User: The target is an Hsp20/alpha crystallin family protein from Phycisphaerae, and the binder is an antibody Fv.

Target sequence: MPIETASEGLFGHLGRGAGKMTDPLQKGFVVYSSDTWTPNVNLYETPASYFVCVDLAGVDKEKIDVEVVNQRLTLKGSRLVPSPDFPDVPGESDPAQKRARVHLMEIDHGPFSRVVELPPDANRDGIVANYRQGMLWIEIPRT

Starting antibody: VH: EVQLQQSGAELVKPGASVKLSCTASGFTFTNYIMHWVKQRPEQGLEWIGRITPSNGATRYDPKFQGKATITADTSSNSAYLQVSSLTSEDTAVYYCARHYFLDTYFDYWGQGTSVTVSS VL: DIQMTQTTSSLSASLGDRVTISCRASQDILGFLNWYQQKPDGTVKLLIYYADDLYSGVPSRFSGSGSGTDYSLTISNLEQEDVATYFCQQHFGGIWTFGGGTKLEIK

Here is the predicted structure of the unmutated complex.
Amino acid sequence: MPIETASEGLFGHLGRGAGKMTDPLQKGFVVYSSDTWTPNVNLYETPASYFVCVDLAGVDKEKIDVEVVNQRLTLKGSRLVPSPDFPDVPGESDPAQKRARVHLMEIDHGPFSRVVELPPDANRDGIVANYRQGMLWIEIPRT
Amino acid sequence: EVQLQQSGAELVKPGASVKLSCTASGFTFTNYIMHWVKQRPEQGLEWIGRITPSNGATRYDPKFQGKATITADTSSNSAYLQVSSLTSEDTAVYYCARHYFLDTYFDYWGQGTSVTVSS
Amino acid sequence: DIQMTQTTSSLSASLGDRVTISCRASQDILGFLNWYQQKPDGTVKLLIYYADDLYSGVPSRFSGSGSGTDYSLTISNLEQEDVATYFCQQHFGGIWTFGGGTKLEIK
């Protein structure tokens, strides 16, 4: 079984292969602190304003930091590690048999940072932000 | 608990200036944008402008550009509105209101300050 | 500049009625619209934001609707405490504009 680097992965119990290490997945996950992840954004232009839409589903809105300096919009914050509370298997007492198996793990978590270059006529003095339904909308009026 | 306490009524002469205050308590002042709103007697509400207290940035309705000046003092949790070159058209009640920077609405308003401009 | 028009300046209705207050924008404002209530003593409170979201603590007999240029506030089962002037407010373009207000009275 190949040795995996956990740059983005989740390692769990179970393993699989030979050896006590039964993969990093089988014996105690190695939970790596991620570097900052970069939220996806859309930038729209209307006659009156630019709009930036940022996908920040699951982020606590009170922990979002938004700043515009030198026509650069900077977004920072953090998204909690997913920690689902899966139902117990009836009658199963072995902790290793109660662990979820990960088949796909693509949702970023931990600290995030994003920089968006704004057009020269973006007026930072009139910024209006709205976090709603997991999306952060930022209106930046044009001069 | 949340309070926006506005300064008392003003009686002023044409051509003078007036400076109104709005003092916040019960919340973190620097997390909010402060707005000023004018209401003439028996008239509707007019937005004057806003200030971001954390960095001093302002924006005004064009009708009030040069007429109104909005400032804030984070050490006293206060926002101020100065209205210059007063005329009878400036006789109004002036409200302050707060706006959490990640929302789009004014969720708390001060009690209003009456300004009367008369000769 | 975006103009907000409330064509009905005064409205009279009976207790228990359903009333609808209209607000029209001079251009599409993308649902960037709030509704406020001003009581006769001057007290102003938020009712609705983003056209149709009910603010926390506001009675469910209040509702908002609309899109584009046309918006409404509906009050079902009108109560005496609803005597007030109602203002729409848009914030598209980073300039905040109120409608002229609709005064609601109980007959």

What is the site like?

Advisor: It spans strands and loops, mainly target Lys61 to Val66 and Asn123 to Arg132, with Phe51, Leu136, Glu139 and Pro141. All structures and binding outcomes here are computed, not measured. Numbering is sequential along each chain. Antibody residues are marked heavy or light, and each candidate is built on and compared with the template, the best design so far.

User: Heavy Thr104 rests against target Asn130. What does heavy Thr104Ser do?

Advisor: Predicted affinity is lower, so the template stays. No reliable pose emerges, but serine lacks threonine's methyl group, which may support packing or loop shape.

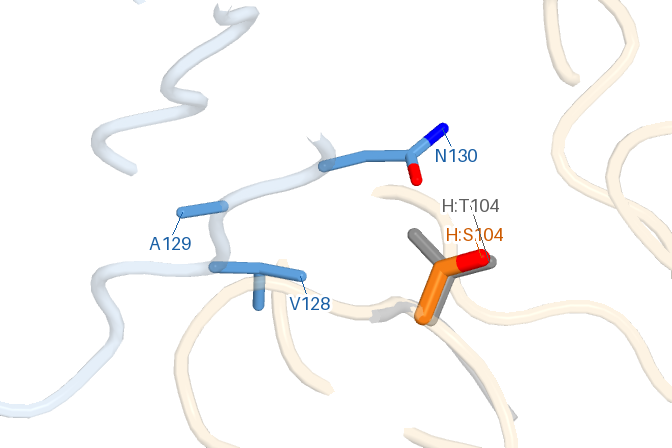
Heavy Thr104Ser beside target Val128, Ala129 and Asn130, with the old side chain gray, the new one orange and the target blue. The close-ups each come from a single predicted structure, whose polar contacts are dashed; the text follows the consensus of the predictions, so the two can differ.

User: What about heavy Ala57Lys + heavy Leu102Glu + light Leu30Met? Heavy Ala57 meets target Asp125, and light Leu30 grazes target Phe51. Heavy Leu102 lies against target Lys61 and Ile64, with a backbone hydrogen bond to Tyr131.

Advisor: This candidate ranks far worse and is dropped, with no dependable pose. Putting a charge against nonpolar target Ile64 may be costly, though no mutation is isolated.

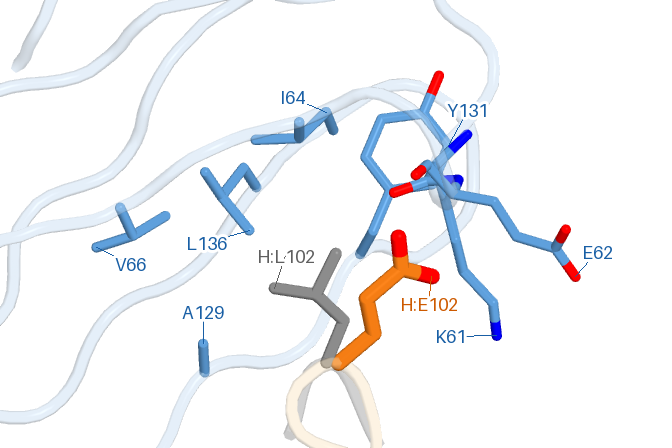
Heavy Leu102Glu, overlaid on the template's pose, near target Lys61, Ile64 and Tyr131.

User: And heavy Thr104Val + light Leu30Ile, where the old residues touch target Asn130 and, faintly, Phe51?

Advisor: The pair is expected to hurt and is not kept. Its placement is uncertain, so contacts cannot explain why.

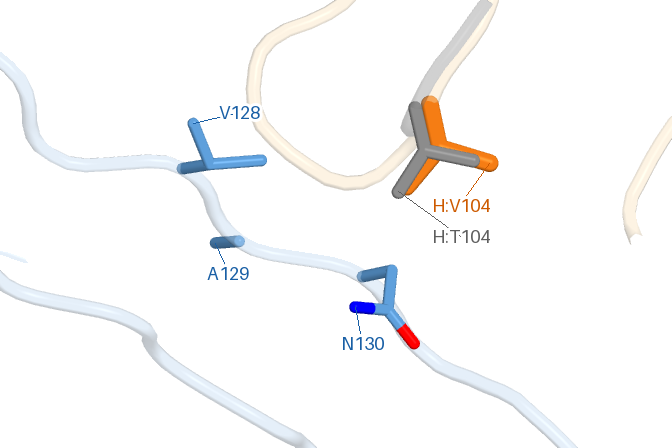
Heavy Thr104Val beside target Val128, Ala129 and Asn130.

User: Heavy Asn31 has no lasting target contact. How does heavy Asn31Arg fare?

Advisor: Predicted affinity is much higher, and this becomes the template. The arginine forms a salt bridge with target Asp65 and hydrogen bonds to the backbone of target Glu62 and Ile64. Its length and positively charged tip probably reach partners that asparagine cannot.

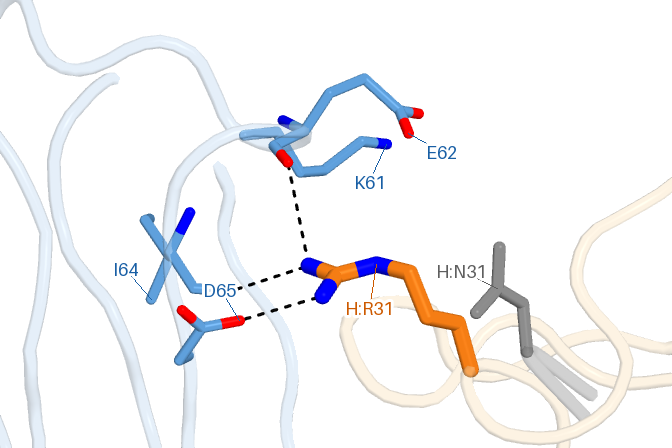
Heavy Asn31Arg with target Glu62, Ile64 and Asp65.

User: What of heavy Leu102Met + light Phe32Trp? The leucine contacts target Lys61, Ile64 and Tyr131, and the phenylalanine meets target Phe51.

Advisor: It comes out behind in the prediction, leaving the template unchanged. Both replacements keep those contacts, and methionine adds target Val66, while light Phe92 loses target Ala48. Methionine's flexibility or tryptophan's bulk might be the cost.

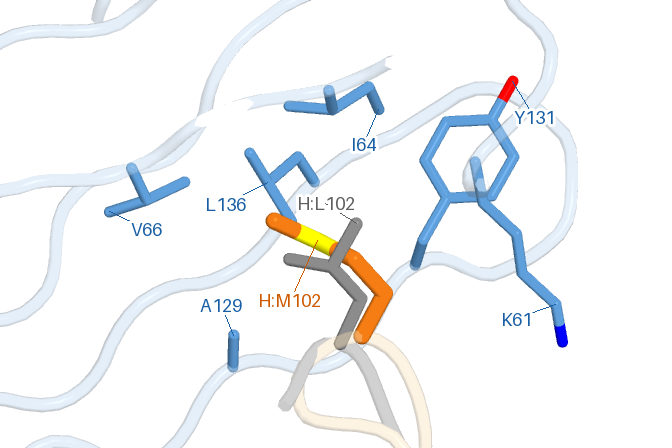
Heavy Leu102Met among target Lys61, Ile64, Val66 and Tyr131.

User: How about heavy Arg31Lys + light Tyr50Asp? The arginine engages target Glu62, Ile64 and Asp65, and the tyrosine leans on target Arg132.

Advisor: These mutations are predicted to weaken binding greatly and are discarded. Without a trustworthy pose, the cause is open. Lysine keeps the charge but lacks arginine's broad hydrogen-bonding group, and aspartate gives up an aromatic face that may suit target Arg132.

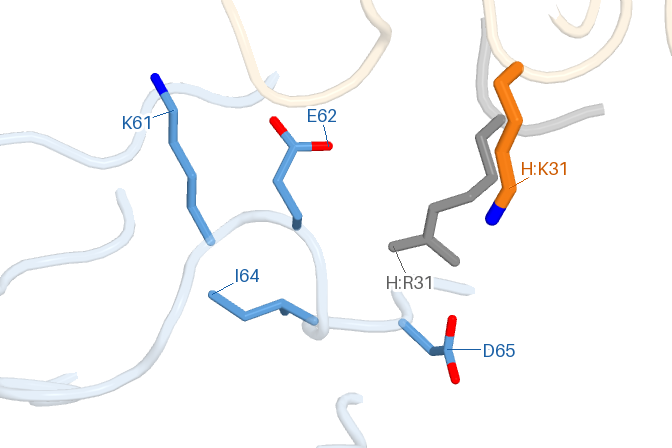
Heavy Arg31Lys with target Glu62, Ile64 and Asp65.

User: Heavy Arg59 sits against target Gly126, and heavy Tyr100 against target Lys61. What happens with heavy Arg59Asn + heavy Tyr100Ile?

Advisor: Predicted affinity is far lower, so the template holds. The complex cannot be placed reliably. Both replacements are shorter and may fall short of their partners.

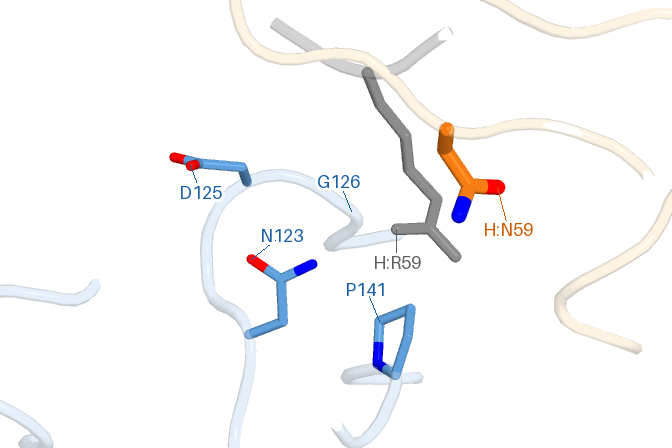
Heavy Arg59Asn near target Asp125, Gly126 and Pro141.

User: And heavy Phe101Leu + light Leu30Phe? Heavy Phe101 presses on target Val66, while light Leu30 brushes target Phe51.

Advisor: The candidate ranks far worse and is set aside. Heavy Leu101 only skims target Val66 and Ala129, and light Phe30 makes no stable contact. Losing the ring against target Val66 is a plausible cause, though the light mutation may contribute.

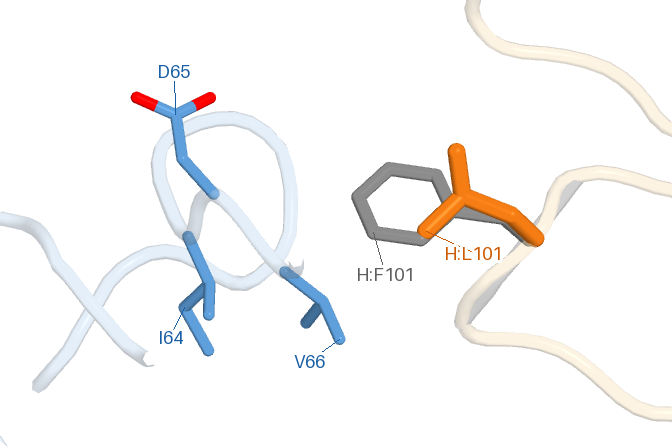
Heavy Phe101Leu beside target Ile64, Asp65 and Val66.

User: What does heavy Arg59Phe do alone, replacing the arginine at target Gly126?

Advisor: It is predicted to weaken binding, so arginine stays. The ring contacts target Asp125 and Gly126, but light Phe32 loses target Phe51 and light Phe92 loses target Ala48. The antibody may shift, and a positive side chain may better suit this acidic loop.

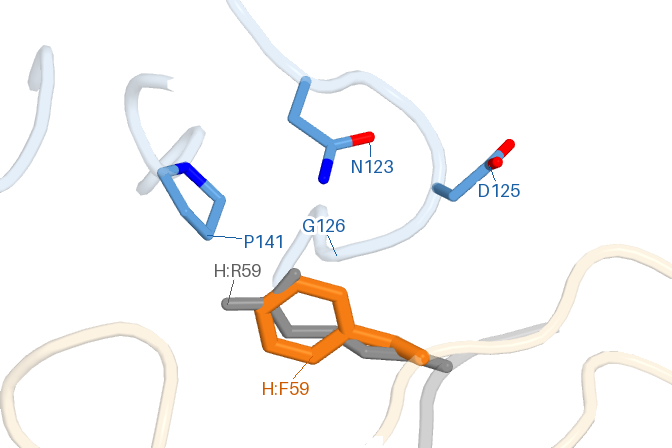
Heavy Arg59Phe near target Asp125, Gly126 and Pro141.

User: Consider heavy Arg50Asp + heavy Phe101Gly + light Tyr50Gly. The arginine hydrogen-bonds to the backbone of target Ile127, and the rings meet target Val66 and Arg132, respectively.

Advisor: This comes out far behind in the prediction and is not adopted. No convincing pose appears. Stripping away the rings and reversing a charge probably removes several supports at once.

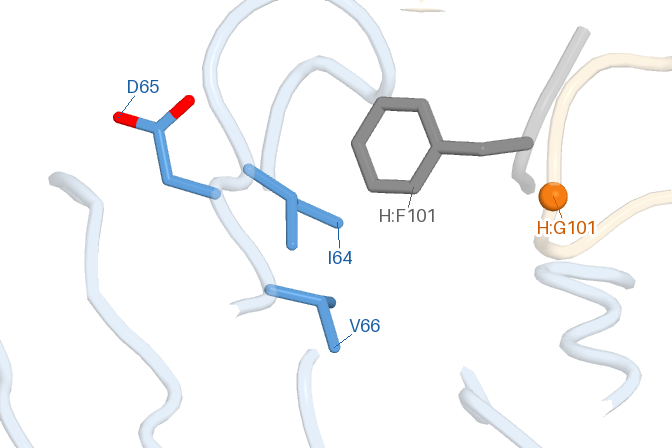
Heavy Phe101Gly, overlaid on the template's pose, beside target Ile64, Asp65 and Val66.

User: How does heavy Leu102Ile compare, given leucine's contacts with target Lys61, Ile64 and Tyr131?

Advisor: It ranks worse, and the template keeps leucine. Isoleucine retains those contacts and adds target Ala129 and Leu136, so the contacts do not explain the result. Branching next to the backbone might strain the loop.

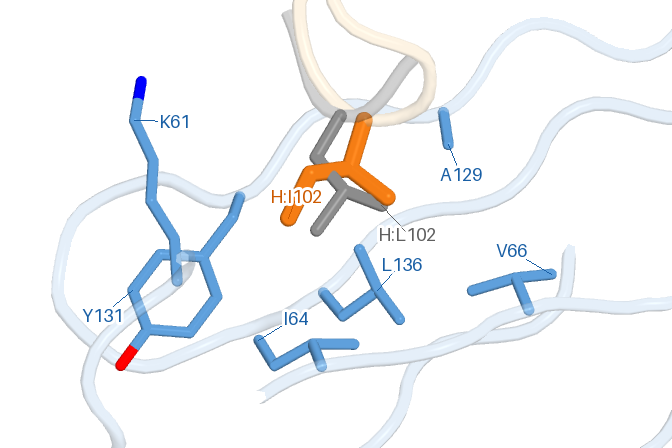
Heavy Leu102Ile among target Lys61, Ile64, Ala129, Tyr131 and Leu136.

User: What about heavy Arg31Tyr + light Phe32Asn? The arginine pairs with target Asp65 and nearby backbone, and the phenylalanine touches target Phe51.

Advisor: They are expected to hurt badly, and neither is kept. Neither new residue holds a target contact, and light Phe92 loses target Ala48. The missing polar bonds and ring packing could both matter.

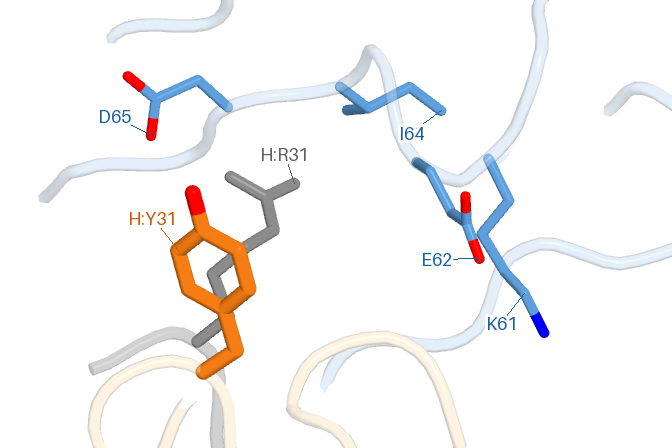
Heavy Arg31Tyr with target Glu62, Ile64 and Asp65.

User: And heavy Thr104Pro + light Phe92Met, whose old residues touch target Asn130 and Ala48?

Advisor: The pair comes out ahead in the prediction and joins heavy Arg31 in the template. Proline still meets target Asn130, methionine just grazes target Glu139, and heavy Asp103 gains packing against target Lys61. Proline may steady the loop as serine and valine would not, but the credit cannot be divided between these mutations.

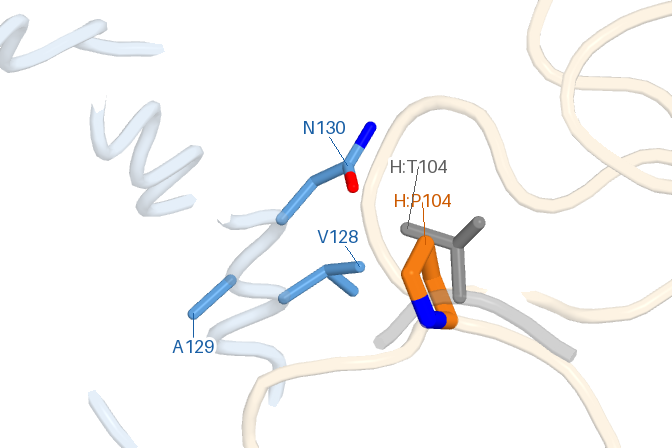
Heavy Thr104Pro beside target Val128, Ala129 and Asn130.

User: What of heavy Ala57Asn + heavy Phe101Tyr + heavy Leu102Phe? The alanine now skims target Asp125, the phenylalanine meets target Val66, and the leucine contacts target Lys61, Ile64 and Tyr131.

Advisor: Together they are predicted to strengthen binding, and they enter the template. Heavy Asn57 only brushes target Arg124 and Asp125. Heavy Tyr101 covers target Val66 and Ala129. Heavy Phe102 lies against target Lys61, Ile64, Val66, Ala129 and Leu136, keeping the backbone bond to Tyr131. The rings may fill this largely nonpolar patch better, although no mutation is tested alone.

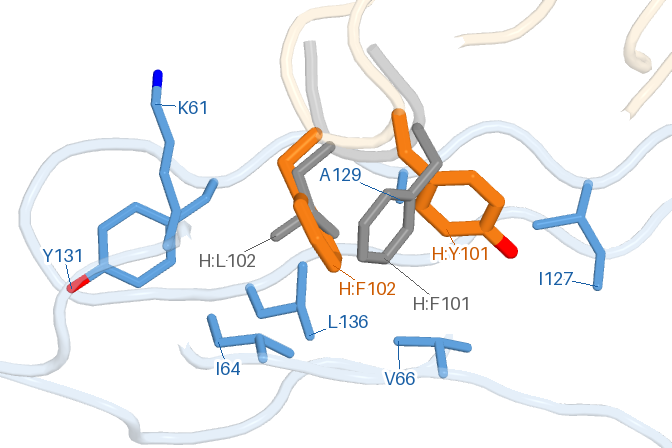
Heavy Leu102Phe + heavy Phe101Tyr among target Ile64, Val66, Ala129, Tyr131 and Leu136.

User: Which design is best overall?

Advisor: That template, carrying heavy Asn31Arg + heavy Ala57Asn + heavy Phe101Tyr + heavy Leu102Phe + heavy Thr104Pro + light Phe92Met. Its predicted affinity is far higher than the starting antibody's, and its interface is modelled with confidence.

Final antibody: VH: EVQLQQSGAELVKPGASVKLSCTASGFTFTRYIMHWVKQRPEQGLEWIGRITPSNGNTRYDPKFQGKATITADTSSNSAYLQVSSLTSEDTAVYYCARHYYFDPYFDYWGQGTSVTVSS VL: DIQMTQTTSSLSASLGDRVTISCRASQDILGFLNWYQQKPDGTVKLLIYYADDLYSGVPSRFSGSGSGTDYSLTISNLEQEDVATYFCQQHMGGIWTFGGGTKLEIK

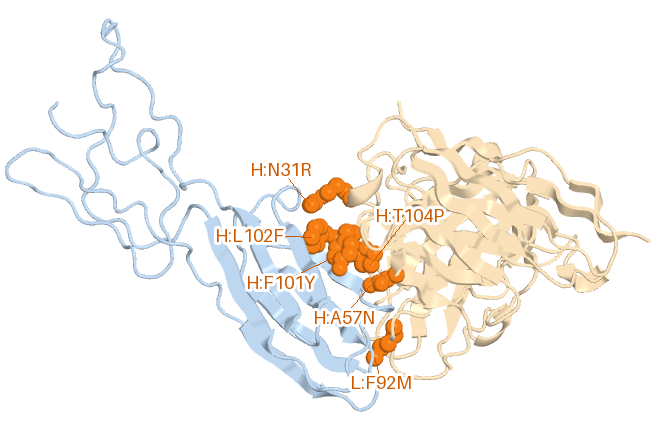
The whole final complex, with the target pale blue, the antibody pale orange and the mutated side chains as orange spheres.

User: What does this target want from a binder?

Advisor: The predictions most clearly favor arginine at heavy 31, reaching target Asp65 and the neighboring backbone. They also favor aromatic rings at heavy 101 and 102 over the patch around target Val66, and proline at heavy 104, though that evidence comes from combined mutations.

The favored design retains heavy Arg50 and Arg59 along target Asp125 to Ile127. It gives basic residues both a ring and an acid: heavy Tyr100 and Asp103 for target Lys61, and light Tyr50 and Asp53 for target Arg132. Light Phe32 and Trp96 cover target Phe51 and Val128.

The predictions argue against serine at heavy 104, phenylalanine at heavy 59 and isoleucine at heavy 102. Less directly, they discourage replacing heavy Arg31, putting a charge at heavy 102, or removing the rings at heavy 100, heavy 101, light 32 and light 50. Touching more of the target does not by itself raise predicted affinity.